Antibody variants against a CENP-V/GFA domain-containing protein from Eurotiomycetidae

Target sequence (its residues carry no prefix): MSFKGICNCGNIQVSLDQQPEVTLICHCRNCTKAGGGPFSINYAVEDSTANINDPHASLKIYEDANTDSGNRIQRQFCGNCGSPILSKSPKYPRMSIFKAMLFEELSPPSMEVFTGSRVGFLEPIEGAEQG

Starting antibody Fv (heavy chain H: and light chain L:, each numbered sequentially): VH: QVQLVQSGSELKKPGASVKVSCKASEYTKSLHYINWVKQAPGQGFEWMGWIDTDTGKPTYAQGFTGRFVFSLDTSVSTAYLQISSLKAEDTATYYCANDRLFAFRYWGQGTTVTVSS VL: DVVMTQTPPSLPVNPGEPASISCRSSQSLNEFLRPLLHHWYLQKPGQSPQLLIYKARFRFSGVPDRFSGSGSGTDFTLKISWVEAEDVGVYFCSQFNGTSFTFGGGTKLEIK

All structures and outcomes below come from computational predictions of the binding interface, not from measurements.

Variant 1. L:Leu33 rests against target Tyr92 and Met95, while L:Gly98 only grazes Lys91 and Tyr92. What do the edits L:L33F and L:G98Y do? Prediction: The variant ranks far worse than the starting design, which remains the incumbent. L:Phe33 meets Ala44 and Met95, and L:Tyr98 lies against Tyr92 and Met95. The antibody shifts, losing contacts with Val45, Cys26 and Asn42. The added rings may crowd this patch.

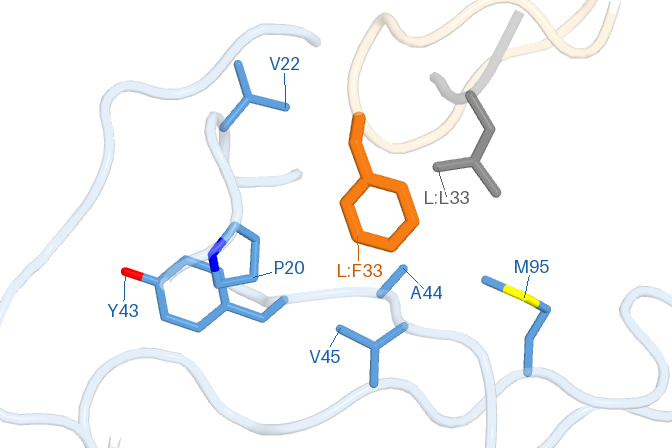
L:L33F near target Val22, Ala44 and Met95, with the old binder overlaid on the new pose, the old side chain gray, the new one orange and target residues blue. In every panel, a dashed line is a polar contact in that particular model; the discussion ignores those that don't recur across predictions.

Variant 2. H:Arg100 forms a salt bridge with Asp17, and L:Glu31 forms one with Lys91. How does H:R100Y with L:E31D compare? Prediction: It ranks about level, and the incumbent stays. H:Tyr100 leans on Thr49, while the shorter L:Asp31 merely brushes Met111. Both bridges disappear, so either they add little or the new packing offsets their loss.

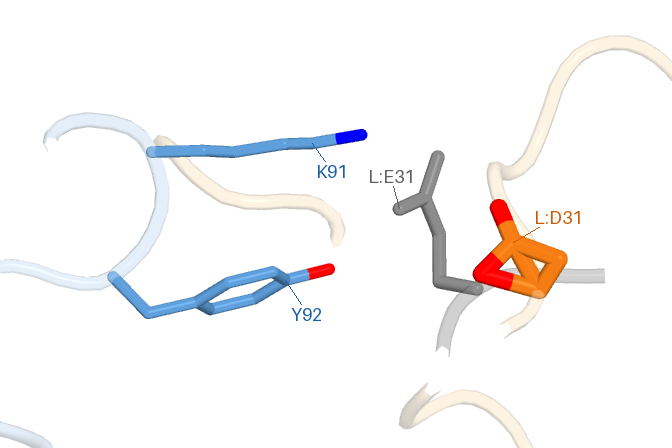
L:E31D with target Lys91 and Tyr92.

Variant 3. H:Asp99 pairs with Arg94 but also lies near the like-charged Glu46, and L:Phe96 contacts Tyr92. What follows from H:D99Q and L:F96H? Prediction: The pair is computed to be highly unfavorable and is dropped. No reliable pose emerges, so the new contacts are unknown. Losing the charge that holds Arg94 could be responsible, as could a more polar ring beside Tyr92.

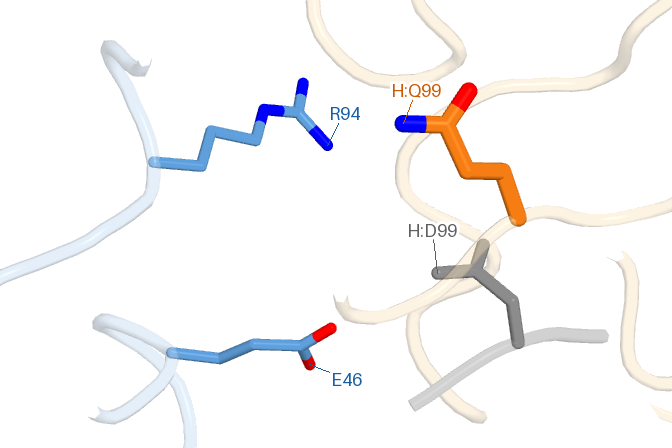
H:D99Q with target Glu46 and Arg94.

Variant 4. L:Arg34 makes a salt bridge to Glu129, and L:Asn97 lightly touches Lys91 and Tyr92. Do L:R34N and L:N97D change anything? Prediction: Predicted binding is essentially unchanged, so the incumbent holds. L:Asn34 finds no lasting partner, and L:Asp97 stays peripheral. The L:Gly73 backbone loses its hydrogen bond to Glu129, while L:Arg57 reaches Ser110. The polar links to Glu129 appear dispensable here.

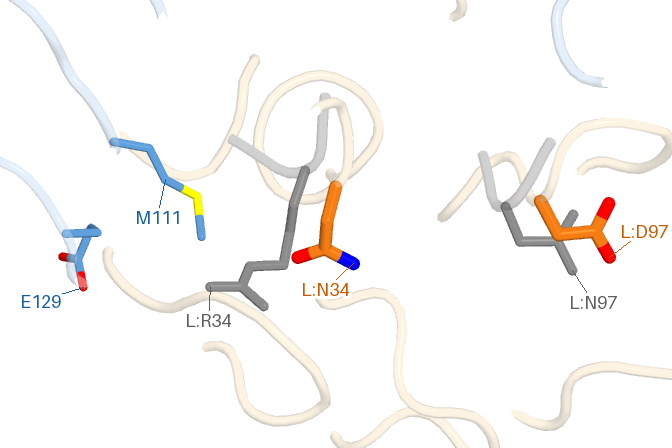
L:N97D and L:R34N with target Met111 and Glu129.

Variant 5. H:Tyr33 lies against Arg94, and L:Leu33 against Tyr92 and Met95. How do H:Y33E and L:L33I fare? Prediction: This variant is expected to be a much weaker binder and is set aside. Its placement on the target is too uncertain to read contacts from. Glutamate might pair with Arg94, but it removes a ring and adds negative charge near Glu46. Isoleucine branches closer to the backbone than leucine and may fit poorly.

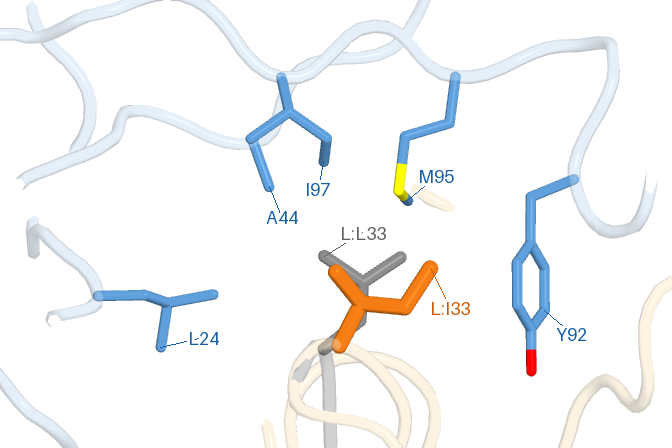
L:L33I with target Leu24, Ala44, Tyr92, Met95 and Ile97.

Variant 6. L:Arg34 pairs with Glu129, and L:Leu36 contacts Leu24. What about L:R34T with L:L36M? Prediction: The change is computed to be roughly neutral, leaving the incumbent in place. L:Met36 keeps the hydrophobic contact with Leu24, as suits a similar side chain. L:Thr34 has no stable contact, and the L:Gly73 hydrogen bond goes too, again suggesting that these links to Glu129 contribute little.

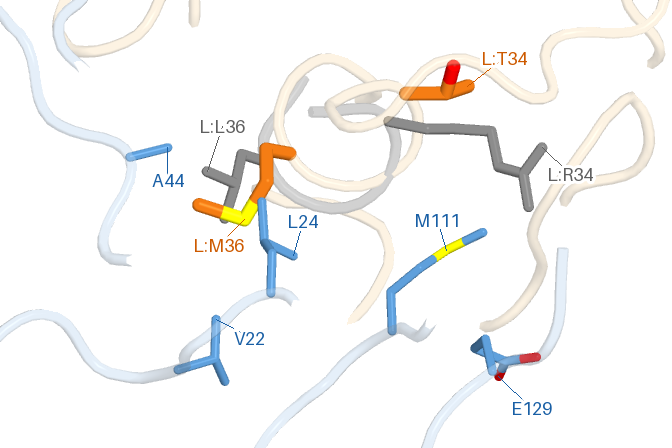
L:L36M and L:R34T with target Val22, Leu24, Ala44, Met111 and Glu129.

Variant 7. H:Tyr33 sits against Arg94, and the framework residue L:Tyr54 both touches Glu21 and hydrogen-bonds to it. What is the effect of H:Y33A and L:Y54T? Prediction: The edits are predicted to impair binding and are not kept. H:Ala33 scarcely reaches Arg94, and L:Thr54 makes no consistent contact. H:His32 gains a hydrogen bond to Ser48 and H:Phe102 reaches Tyr92, but such gains apparently cannot replace the tyrosines.

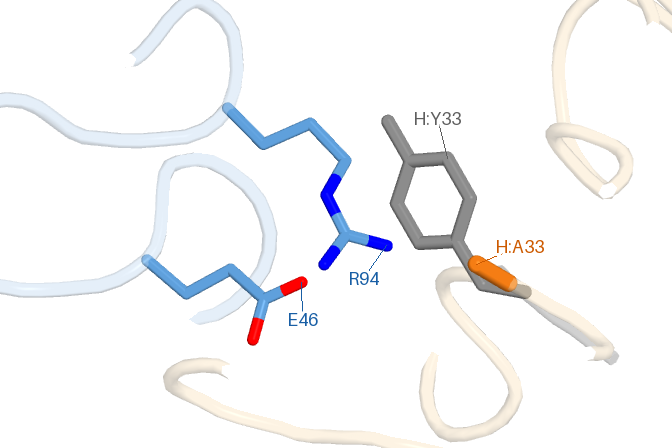
H:Y33A with target Glu46 and Arg94.

Variant 8. L:Phe32 nestles among Leu24, Cys26, Asn42, Ile97 and Val113, while L:Lys55 forms a salt bridge with Glu21. Where do L:F32H and L:K55R leave the design? Prediction: It ranks worse, and the incumbent stands. L:His32 lies against Val113 and Phe114. L:Arg55 keeps its charge but loses the bridge, only skimming Ala44, and L:Phe58 leaves Glu21. The looser hold on Glu21 may be the cost, or histidine may be too polar for its hydrophobic neighbors.

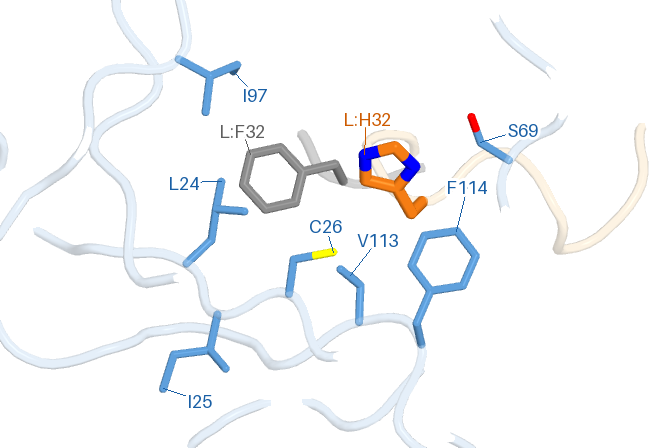
L:F32H with target Leu24, Cys26, Ile97, Val113 and Phe114.

Variant 9. L:Leu33 and L:Phe96 both contact Tyr92, and the leucine also meets Met95. What happens with L:L33N and L:F96L? Prediction: Predicted binding is far weaker, so neither edit is retained. L:Asn33 makes only glancing contact with Ala44, Tyr92 and Met95, and L:Leu96 has no steady partner. Contacts with Val22, Asn42 and Val45 also lapse. A polar amide and a smaller hydrophobic group probably cover the Tyr92 patch poorly.

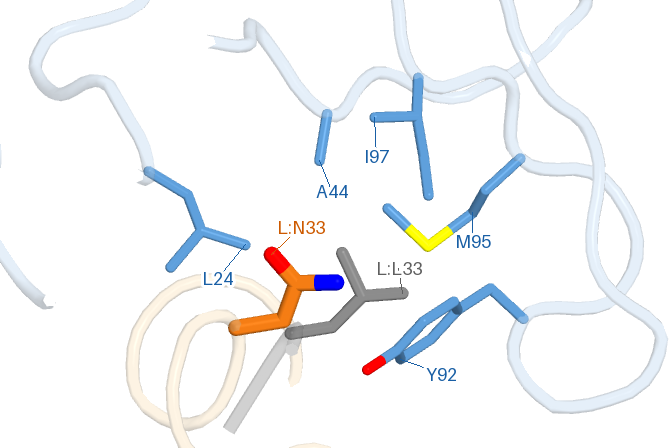
L:L33N with target Leu24, Ala44, Tyr92, Met95 and Ile97.

Variant 10. H:Tyr33 flanks Arg94, and H:Arg100 pairs with Asp17. How do H:Y33R and H:R100I perform? Prediction: The combination is computed to be unfavorable, and the incumbent remains. H:Arg33 bridges to Glu46 and hydrogen-bonds to the Pro93 backbone, but brings positive charge close to Arg94. H:Ile100 just grazes Glu46. Arg94 gains H:Asp52 and H:His32 as partners while losing H:Trp50, H:Asp99 and H:Phe102, a rearrangement that plausibly outweighs the new bonds.

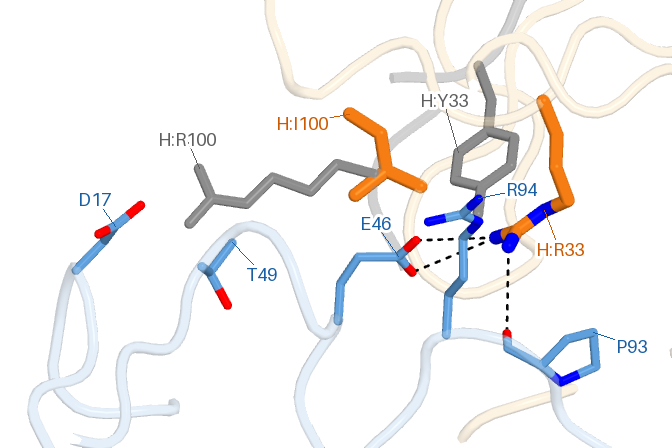
H:Y33R and H:R100I with target Asp17, Glu46, Thr49, Pro93 and Arg94.

Variant 11. L:Phe32 occupies the patch around Leu24, Ile97 and Val113, and L:Pro35 touches Met111. What comes of L:F32P and L:P35F? Prediction: The variant ranks better and becomes the incumbent, carrying both edits forward. L:Pro32 retains only Val113, and L:Phe35 lies against Glu129. The contacts alone do not explain the gain. Moving the proline may give the first light-chain binding loop a more suitable shape.

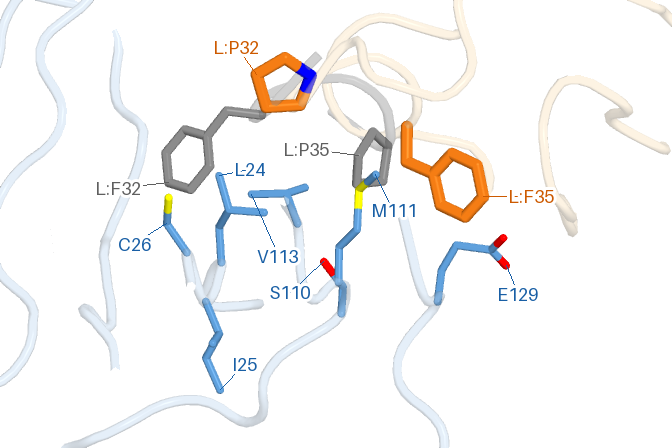
L:F32P and L:P35F with target Leu24, Cys26, Met111, Val113 and Glu129.

Variant 12. In the incumbent, H:Tyr33 still contacts Arg94, while L:Leu36 now only brushes Val22 and Ala44. What do H:Y33F and L:L36D bring? Prediction: They are predicted to impair binding severely and are discarded. The complex cannot be modelled with confidence. The tyrosine hydroxyl may matter, or aspartate may be costly beside a nonpolar surface, and this pair cannot separate the two.

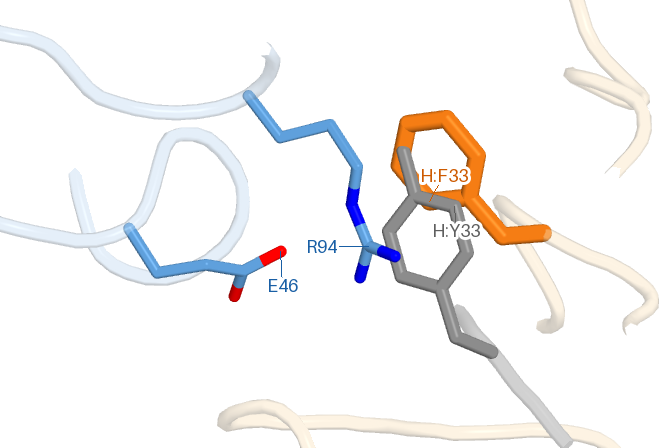
H:Y33F with target Glu46 and Arg94.

Variant 13. H:His32 touches Ser48, while H:Leu101 contacts Met95 and hydrogen-bonds to Glu46 through its backbone. How does H:H32R with H:L101S compare? Prediction: Predicted binding is stronger, and this becomes the incumbent with both edits added. H:Arg32 stays on Ser48, and H:Ser101 only lightly meets Glu46 and Thr49. H:Phe102 gains contact with Glu46, and H:Asp99 no longer sits close to that acid. The smaller serine may let the loop resettle and ease the repulsion, though the arginine could also contribute.

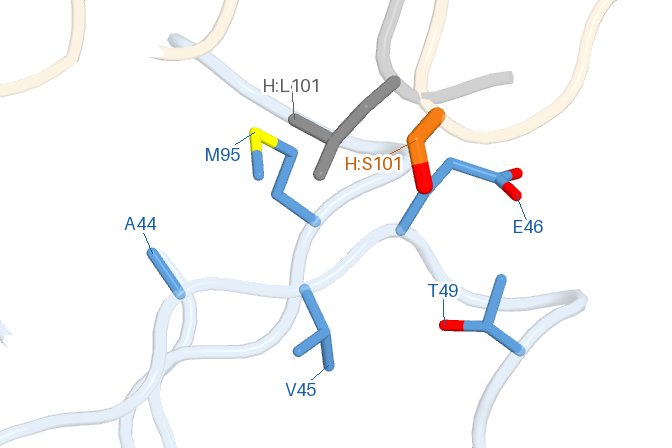
H:L101S with target Ala44, Val45, Glu46, Thr49 and Met95.

Variant 14. H:Arg32 rests on Ser48, and H:Phe102 spans Glu46, Arg94 and Met95. What results from H:R32Y and H:F102M? Prediction: The variant ranks far worse, and the incumbent is kept. H:Tyr32 hydrogen-bonds to Asp17 and touches Ser48 and Thr49. H:Met102 holds Arg94 and Met95 but loses Glu46. H:Ser101 gains a backbone hydrogen bond to Glu46, yet H:Asp99 is again near that acid, and the L:Arg34 salt bridge breaks. Renewed repulsion and the missing ring are plausible causes.

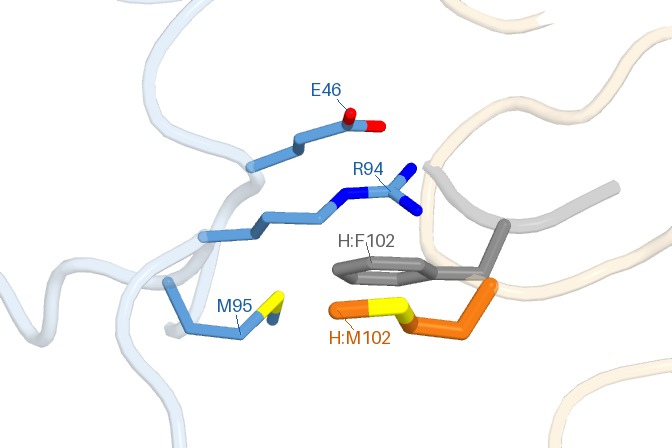
H:F102M with target Glu46, Arg94 and Met95.

The best design overall is variant 13, which carries L:F32P, L:P35F, H:H32R and H:L101S. It ranks far better than the start, and its interface is predicted with confidence.

Its sequence: VH: QVQLVQSGSELKKPGASVKVSCKASEYTKSLRYINWVKQAPGQGFEWMGWIDTDTGKPTYAQGFTGRFVFSLDTSVSTAYLQISSLKAEDTATYYCANDRSFAFRYWGQGTTVTVSS VL: DVVMTQTPPSLPVNPGEPASISCRSSQSLNEPLRFLLHHWYLQKPGQSPQLLIYKARFRFSGVPDRFSGSGSGTDFTLKISWVEAEDVGVYFCSQFNGTSFTFGGGTKLEIK

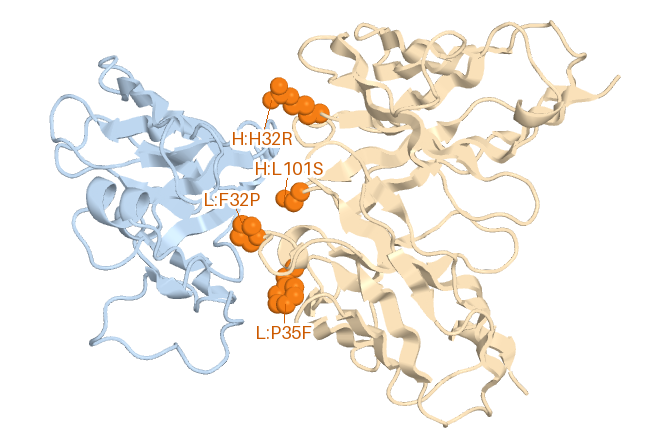
The whole final complex, with the target pale blue, the binder pale orange and side chains that differ from the start as orange spheres.

What does this target want from a binder? The predictions favor surrounding Arg94 with the aromatic H:Tyr33, H:Trp50 and H:Phe102, and pairing it with an acid at H:Asp99 that stays clear of Glu46. They favor hydrophobic cover for Tyr92 and Met95, notably from L:Leu33, and both L:Tyr54 and the positive L:Lys55 at Glu21. Proline at L:32 with phenylalanine at L:35 suits the region around Val113, Met111 and Glu129, and arginine at H:32 with a small serine at H:101 suits the region around Glu46 and Ser48. The salt bridges to Asp17, Lys91 and Glu129 look more negotiable.

The predictions argue against replacing H:Tyr33, L:Leu33 or L:Phe96, even conservatively, against crowding Tyr92, and against placing like charges beside Glu46 or Arg94. Because every variant changes two residues, these preferences are inferences from pairs, and no single edit's effect is isolated.